The target is the heat shock protein Hsp20 from Nitrososphaerota, and the sequence shown may be only one domain of it.

Target: MTKDQKPQFKAREAEAKNWVYDLIKGDNQFVFVAEVPGPDDKIMVRLIDGILYVRGSGGFSKEVIIEGSNEMQISDFKYRNGVLTLKIN

The starting binder is an antibody Fv, with residues numbered sequentially along each chain, VH and VL: VH: QVQLQQSGPELVKPGVSVKISCKASGYTFTSSTIYWVKQRPGQGLEWIGWIAIRIGKTKYNEKFKGKATLTADTSSSTASMQLSSLTSEDSAVYFCARLPLDESGYWGQGTSVTVSS VL: DIVLTQSPASLAVSLGQRATISCRASESVYRDLGDYLNWYQQKPGQPPKLLIYRASNLASGIPARFSGSGSRTDFTLTINPVEADDVATYYCQQDGFREITFGSGTKLEIK

Every structure and every verdict on binding below was computed by structure prediction; none was measured in the laboratory.

The first mutant carried one substitution, D to F at position 32 of VL, in CDR-L1. Predicted binding was far weaker, so the starting design remained the template. In the template, the D32 side chain hydrogen-bonded to the backbone of the target's L47 and I74 and lay against the target's R46, while its own backbone hydrogen-bonded to the target's Q73. With F32 the prediction gave no placement that could be trusted, so its new contacts are unknown. A likely reason is that phenylalanine, bulky and apolar, cannot replace the hydrogen bonds of a small acid.

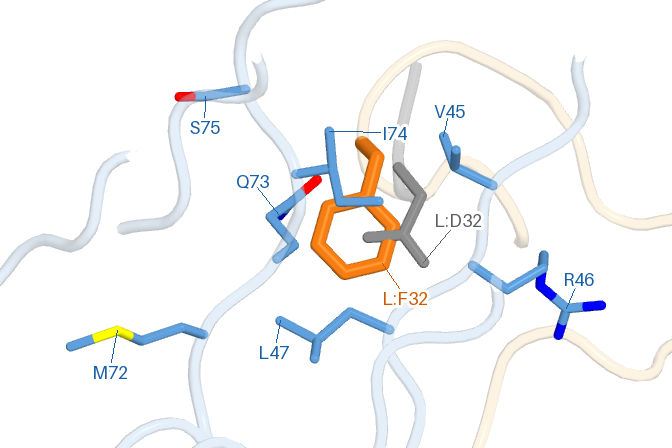
VL D32F, with the variant laid onto the earlier design's pose: the old side chain is gray, the new one orange, and the target's residues, including R46, L47, Q73 and I74, are blue. These views use one predicted model apiece and draw its polar contacts as dashes; the text follows the consensus of the predictions, so the two can differ.

The second mutant combined two VH substitutions, I to V at position 55 in CDR-H2 and L to F at position 101 in CDR-H3. Predicted binding was stronger, and the double mutant became the template. V55 kept the contacts of I55 with the target's I51 and I65. F101 reached much further than L101 had: the leucine touched only the target's R46, whereas the phenylalanine also met M44, V45, Y53 and R55. A salt bridge between VH D102 and the target's R55 was lost. The larger apolar surface of F101 may have helped, but the two changes came together and their shares cannot be separated.

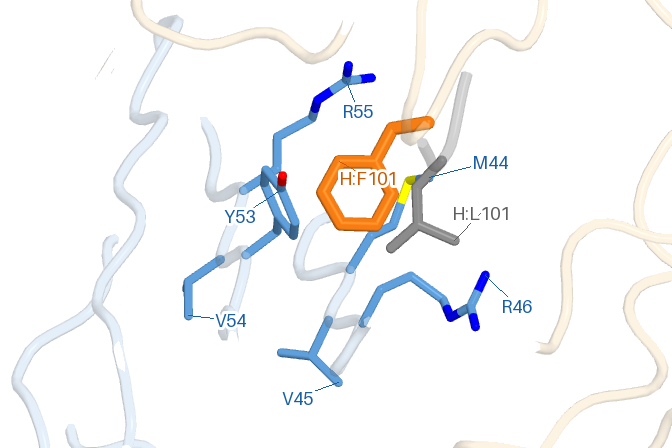
VH L101F beside the target's M44, V45, R46, Y53 and R55.

Next came G to A at position 96 of VL, in CDR-L3. Predicted binding was again stronger, and A96 was carried forward. Residue 96 hydrogen-bonded to the target's R46 through its backbone, and it did so equally with glycine or alanine. The substitution added a single methyl group, and the listed contacts do not explain the gain.

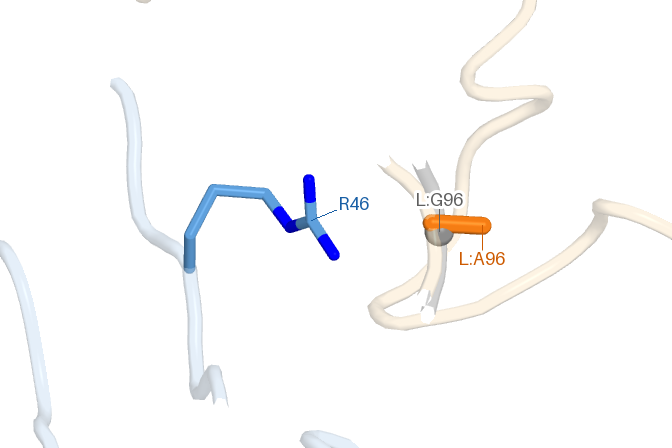
VL G96A beside the target's R46.

In the following mutant, S became D at position 31 of VH, in CDR-H1. Predicted binding was about the same, and the template stood. S31 had only grazed the target's R55, S61 and E63. D31 settled against S61 and K62 and formed a salt bridge with K62, as opposite charges would allow. Elsewhere, VH R54 lost its salt bridge with the target's E63, V55 its contact with I51, and F101 its contact with Y53. These losses may have offset the new charge pair.

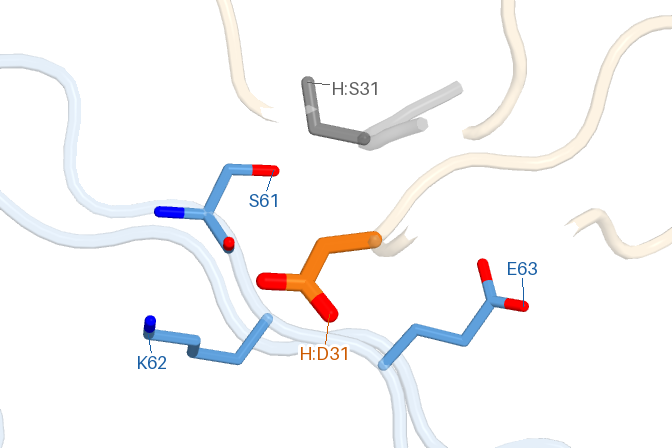
VH S31D beside the target's S61, K62 and E63.

Position 96 of VL was then changed again, from A to W. Predicted binding was far weaker, and A96 stayed in the template. The tryptophan made only slight contact with the target's R46, L47 and I48, and the backbone hydrogen bond to R46 disappeared. VL D95 gained a salt bridge with R46, which evidently did not make up the difference. The probable cause is size: alanine fits here, and a large aromatic ring seems not to.

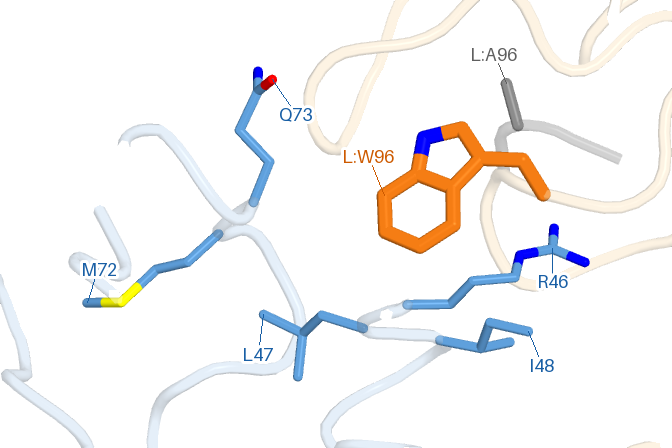
VL A96W beside target residues including R46, L47 and I48.

Another double mutant changed VL alone: L to Y at position 33 in CDR-L1, and R to H at position 98 in CDR-L3. Predicted binding was far weaker, and neither substitution was kept. Y33 still lay against the target's S75, D76 and F77, and even added hydrogen bonds to the backbone of S75 and D76. R98 had formed salt bridges with the target's D49 and E71 and a hydrogen bond to the backbone of N70; H98 kept only a contact with D49. The lost charge pairs are a plausible contributor, though the pairing leaves the blame undivided.

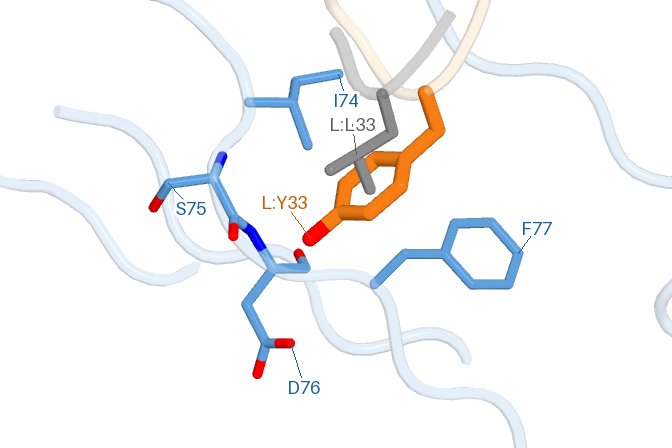
VL L33Y beside the target's I74, S75, D76 and F77.

The seventh mutant joined S to D at position 31 of VH with D to N at position 32 of VL. Predicted binding was weaker, and the template was unchanged. N32 kept the hydrogen bonds to the backbone of the target's L47 and I74 and the backbone bond to Q73, but the salt bridge that D32 had made with R46 was gone. D31 touched S61 without forming the K62 salt bridge seen earlier. VL A96 also lost its backbone hydrogen bond to R46. Since S31D alone had changed little on this same template, most of the loss probably belongs to D32N, where a neutral amide replaced a negative charge beside an arginine.

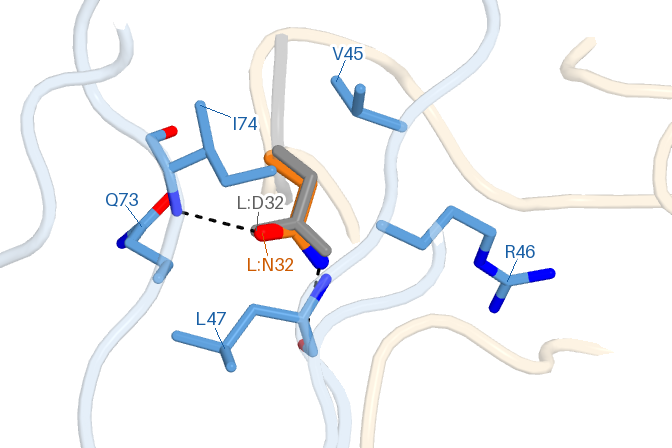
VL D32N beside the target's V45, R46, L47, Q73 and I74.

S to R at position 104 of VH, at the end of CDR-H3, was tried next. Predicted binding was about the same, so the template was retained. Neither the serine nor the arginine held a steady contact with the target, which fits the lack of effect.

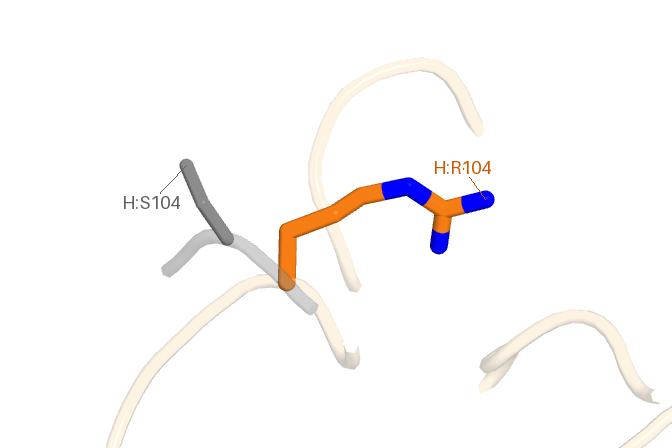
VH S104R, with no target residue close enough to be drawn.

Two VL positions seen before were then changed together: D to S at position 32 and R to Y at position 98. Predicted binding was far weaker, and both original residues stayed. S32 kept the backbone hydrogen bond to the target's Q73 and a side-chain bond to the backbone of I74, but lost its contacts with R46 and L47. Y98 touched D49 without the salt bridges to D49 and E71. VH K59 picked up a salt bridge with D49, which did not rescue the mutant. Both substitutions removed a charge that had an opposite partner on the target, a likely reason for the loss, though not one that can be divided between them.

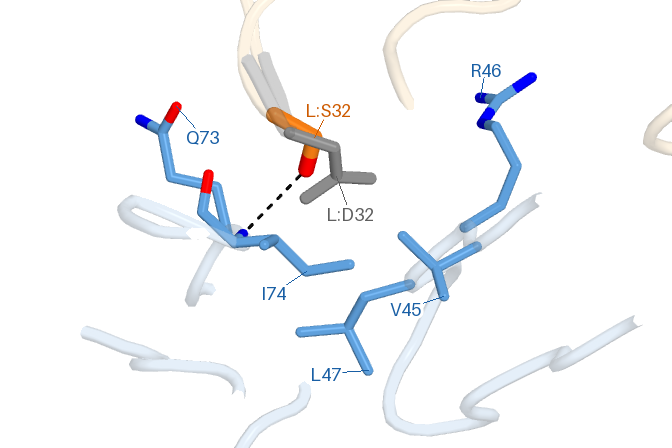
VL D32S beside the target's V45, R46, L47, Q73 and I74.

The tenth mutant had R to F at position 54 of VL, in CDR-L2. Predicted binding was far weaker, and R54 remained. Both side chains lay against the target's M44. VL R31 and Y36 gained hydrogen bonds to the backbone of L47 and V45, while the backbone bond from A96 to R46 and the bond from R98 to the backbone of N70 were lost. These mixed changes do not clearly account for so large a drop.

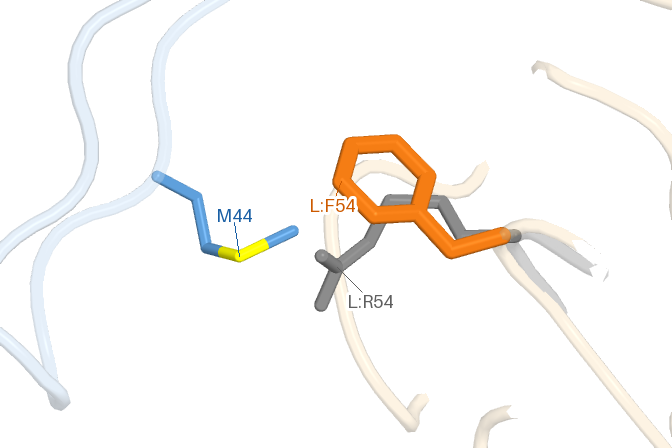
VL R54F beside the target's M44.

The same VL position was next changed from R to Y. Predicted binding was once more far weaker, and the template did not move. Y54 also touched M44, as the arginine had. VL R31 now sat near the target's R46, a pairing of like charges, and VH R54 lost its contact with E63. Two aromatic residues had now fared badly here, but the contacts at the position itself still do not say why.

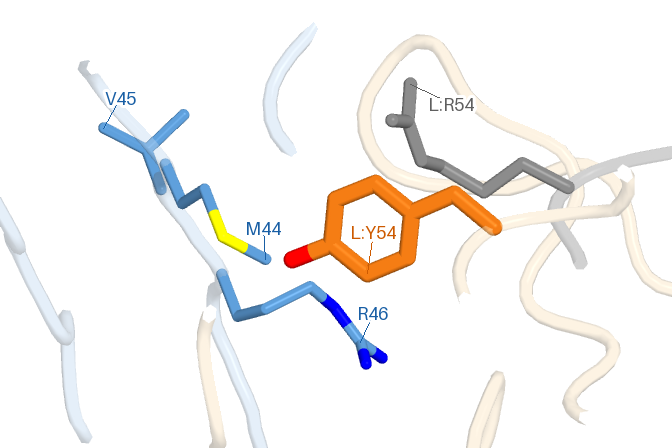
VL R54Y beside the target's M44, V45 and R46.

Attention passed to CDR-H3 with P to L at position 100 of VH. Predicted binding was stronger, and L100 entered the template. P100 had no steady contact with the target, whereas L100 lay against the target's Y53. VL R31 also gained a hydrogen bond to the backbone of E71. The new apolar contact with an aromatic residue is the likeliest source of the gain.

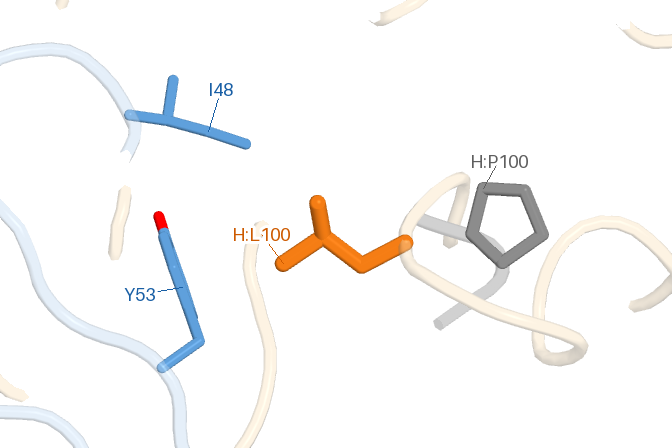
VH P100L beside the target's I48 and Y53.

On this new template, R became Q at position 31 of VL, in CDR-L1. Predicted binding was about the same, and R31 was kept. The arginine had hydrogen-bonded to the backbone of the target's E71 and M72 and touched Q73; the glutamine made a single hydrogen bond to Q73. Both are polar side chains able to hydrogen-bond, which may be enough at this position.

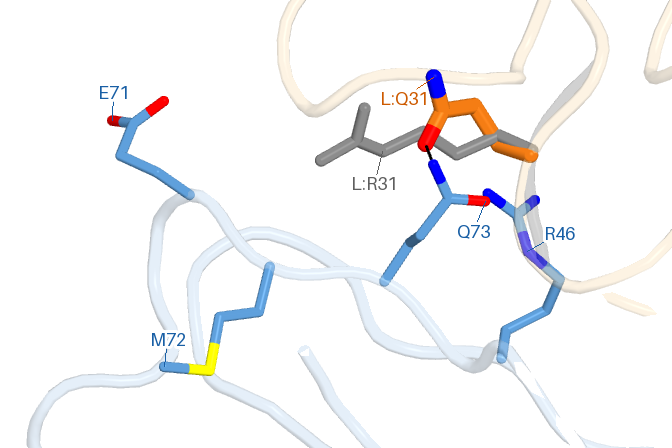
VL R31Q beside the target's R46, E71, M72 and Q73.

Position 100 of VH was then changed from L to G. Predicted binding was weaker, and L100 held its place. Glycine, with no side chain, lost the contact with Y53 and came only marginally near M44. VH S31 gained hydrogen bonds with S61, but VH R54 lost its salt bridge with E63. The result agrees with the earlier gain from leucine: an apolar side chain appears useful here.

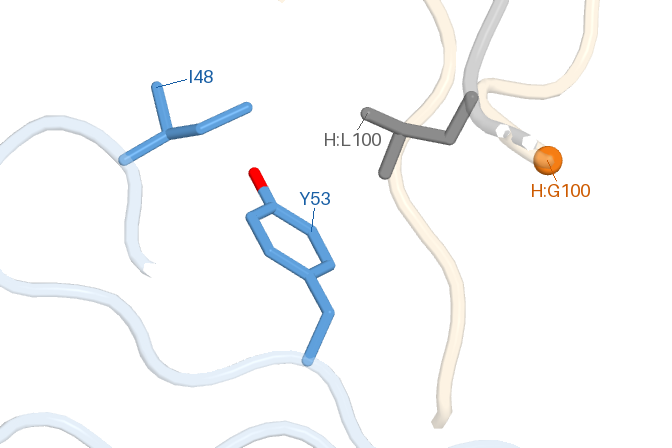
VH L100G beside the target's I48 and Y53.

L to K at position 33 of VL followed. Predicted binding was weaker, and the leucine stayed. L33 had rested against the target's I74, S75, D76 and F77; K33 touched only S75. VL R31 also lost its hydrogen bond to the backbone of E71. A charged side chain is probably a poor substitute for an apolar one beside I74 and F77, and no salt bridge with D76 appeared in compensation.

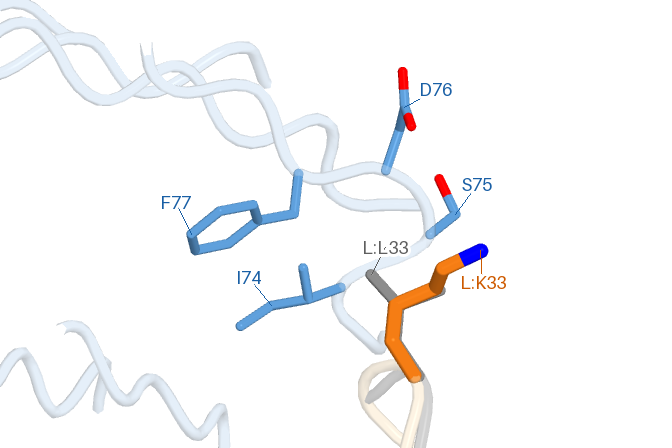
VL L33K beside the target's I74, S75, D76 and F77.

In CDR-H2, R was replaced by Y at position 54 of VH. Predicted binding was about the same, and the template kept R54. The arginine's salt bridge with the target's E63 gave way to simple contact between Y54 and the same residue. That contact may have offset the lost charge pair.

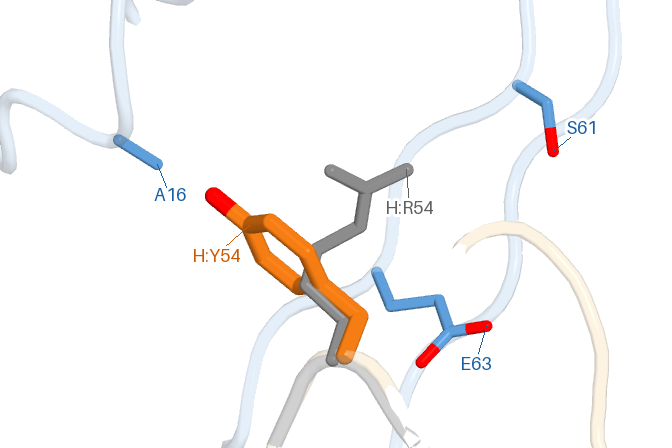
VH R54Y beside the target's A16, S61 and E63.

The next mutant had F to Y at position 101 of VH. Predicted binding was weaker, and F101 was retained. Y101 still touched the target's Y53 and R55 but lost M44, V45 and R46, and L100 lost its contact with Y53. VH R98 also came close to R55, another meeting of like charges. The added hydroxyl makes tyrosine more polar than phenylalanine, which may suit this largely apolar contact less well.

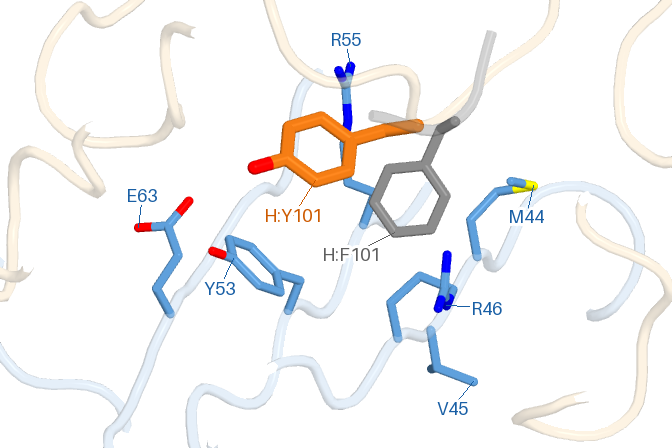
VH F101Y beside target residues including M44, V45, R46, Y53 and R55.

The same phenylalanine was then changed to L. Predicted binding was about the same, and the template was left as it stood. L101 kept contact with M44, V45, R46 and Y53, and its backbone hydrogen-bonded to R55, while L100 reached I48. Both residues are apolar, which probably explains why one could stand in for the other.

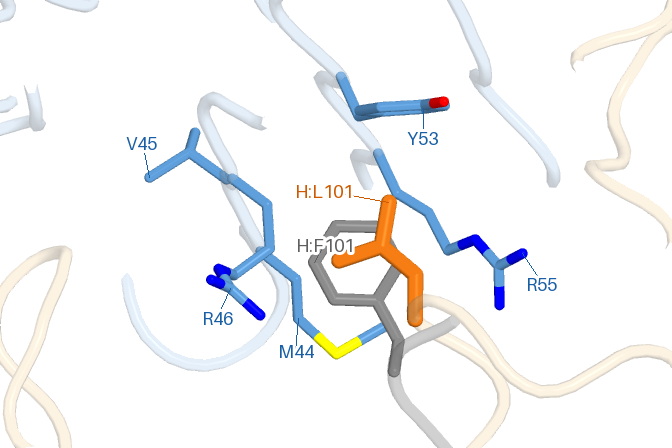
VH F101L beside the target's M44, V45, R46, Y53 and R55.

That was the last mutant. The best design overall was therefore the template reached with P100L, carrying I55V, P100L and L101F in VH and G96A in VL. Its predicted binding was far stronger than that of the starting design, and its interface was modelled with confidence.

Final design, VH and VL: VH: QVQLQQSGPELVKPGVSVKISCKASGYTFTSSTIYWVKQRPGQGLEWIGWIAIRVGKTKYNEKFKGKATLTADTSSSTASMQLSSLTSEDSAVYFCARLLFDESGYWGQGTSVTVSS VL: DIVLTQSPASLAVSLGQRATISCRASESVYRDLGDYLNWYQQKPGQPPKLLIYRASNLASGIPARFSGSGSRTDFTLTINPVEADDVATYYCQQDAFREITFGSGTKLEIK

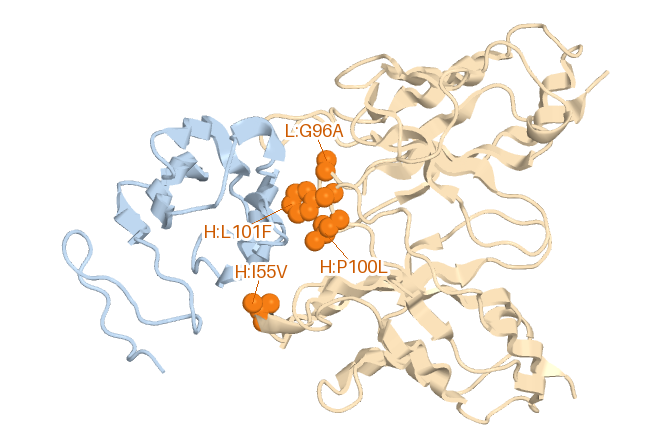
The whole final complex, with the target pale blue, the binder pale orange, and the side chains that differ from the start as orange spheres.

Taken together, the predictions favor a binder that sets apolar side chains from CDR-H3 against the target's M44, V45 and Y53, and places well-matched charges around them. At VH 100, leucine was favored over both proline and glycine. At VH 101, phenylalanine and leucine were about equal on the final template, and tyrosine was worse. Valine at VH 55 was tested only alongside L101F, so its own value is unknown.

In VL, position 32 calls for aspartate, which is small, negatively charged and able to hydrogen-bond beside the target's R46, L47 and I74. Phenylalanine, asparagine and serine all accompanied weaker predicted binding, though the last two were tested only in pairs. Position 33 favors leucine over lysine; tyrosine there was tried only with R98H. Arginine at position 98 matches the target's acidic D49 and E71, and its replacements by histidine and tyrosine both came in far weaker double mutants, so its importance is likely but not isolated. Position 96 needs a small residue, with alanine favored over glycine and tryptophan strongly disfavored. Arginine at position 54 should be kept, since both aromatic replacements were far worse, for reasons the contacts leave open.

Other positions were more forgiving. VH 31 accepted serine or aspartate, VH 54 arginine or tyrosine, VH 104 serine or arginine, and VL 31 arginine or glutamine, all with little predicted change. VH K57, which pairs with D49, and VL D95, whose backbone bonds to R46, also belong to the modelled interface but were never varied. What the predictions advise against is bulk at VL 96, loss of the negative charge at VL 32, and polar or missing side chains where CDR-H3 meets the target's apolar surface.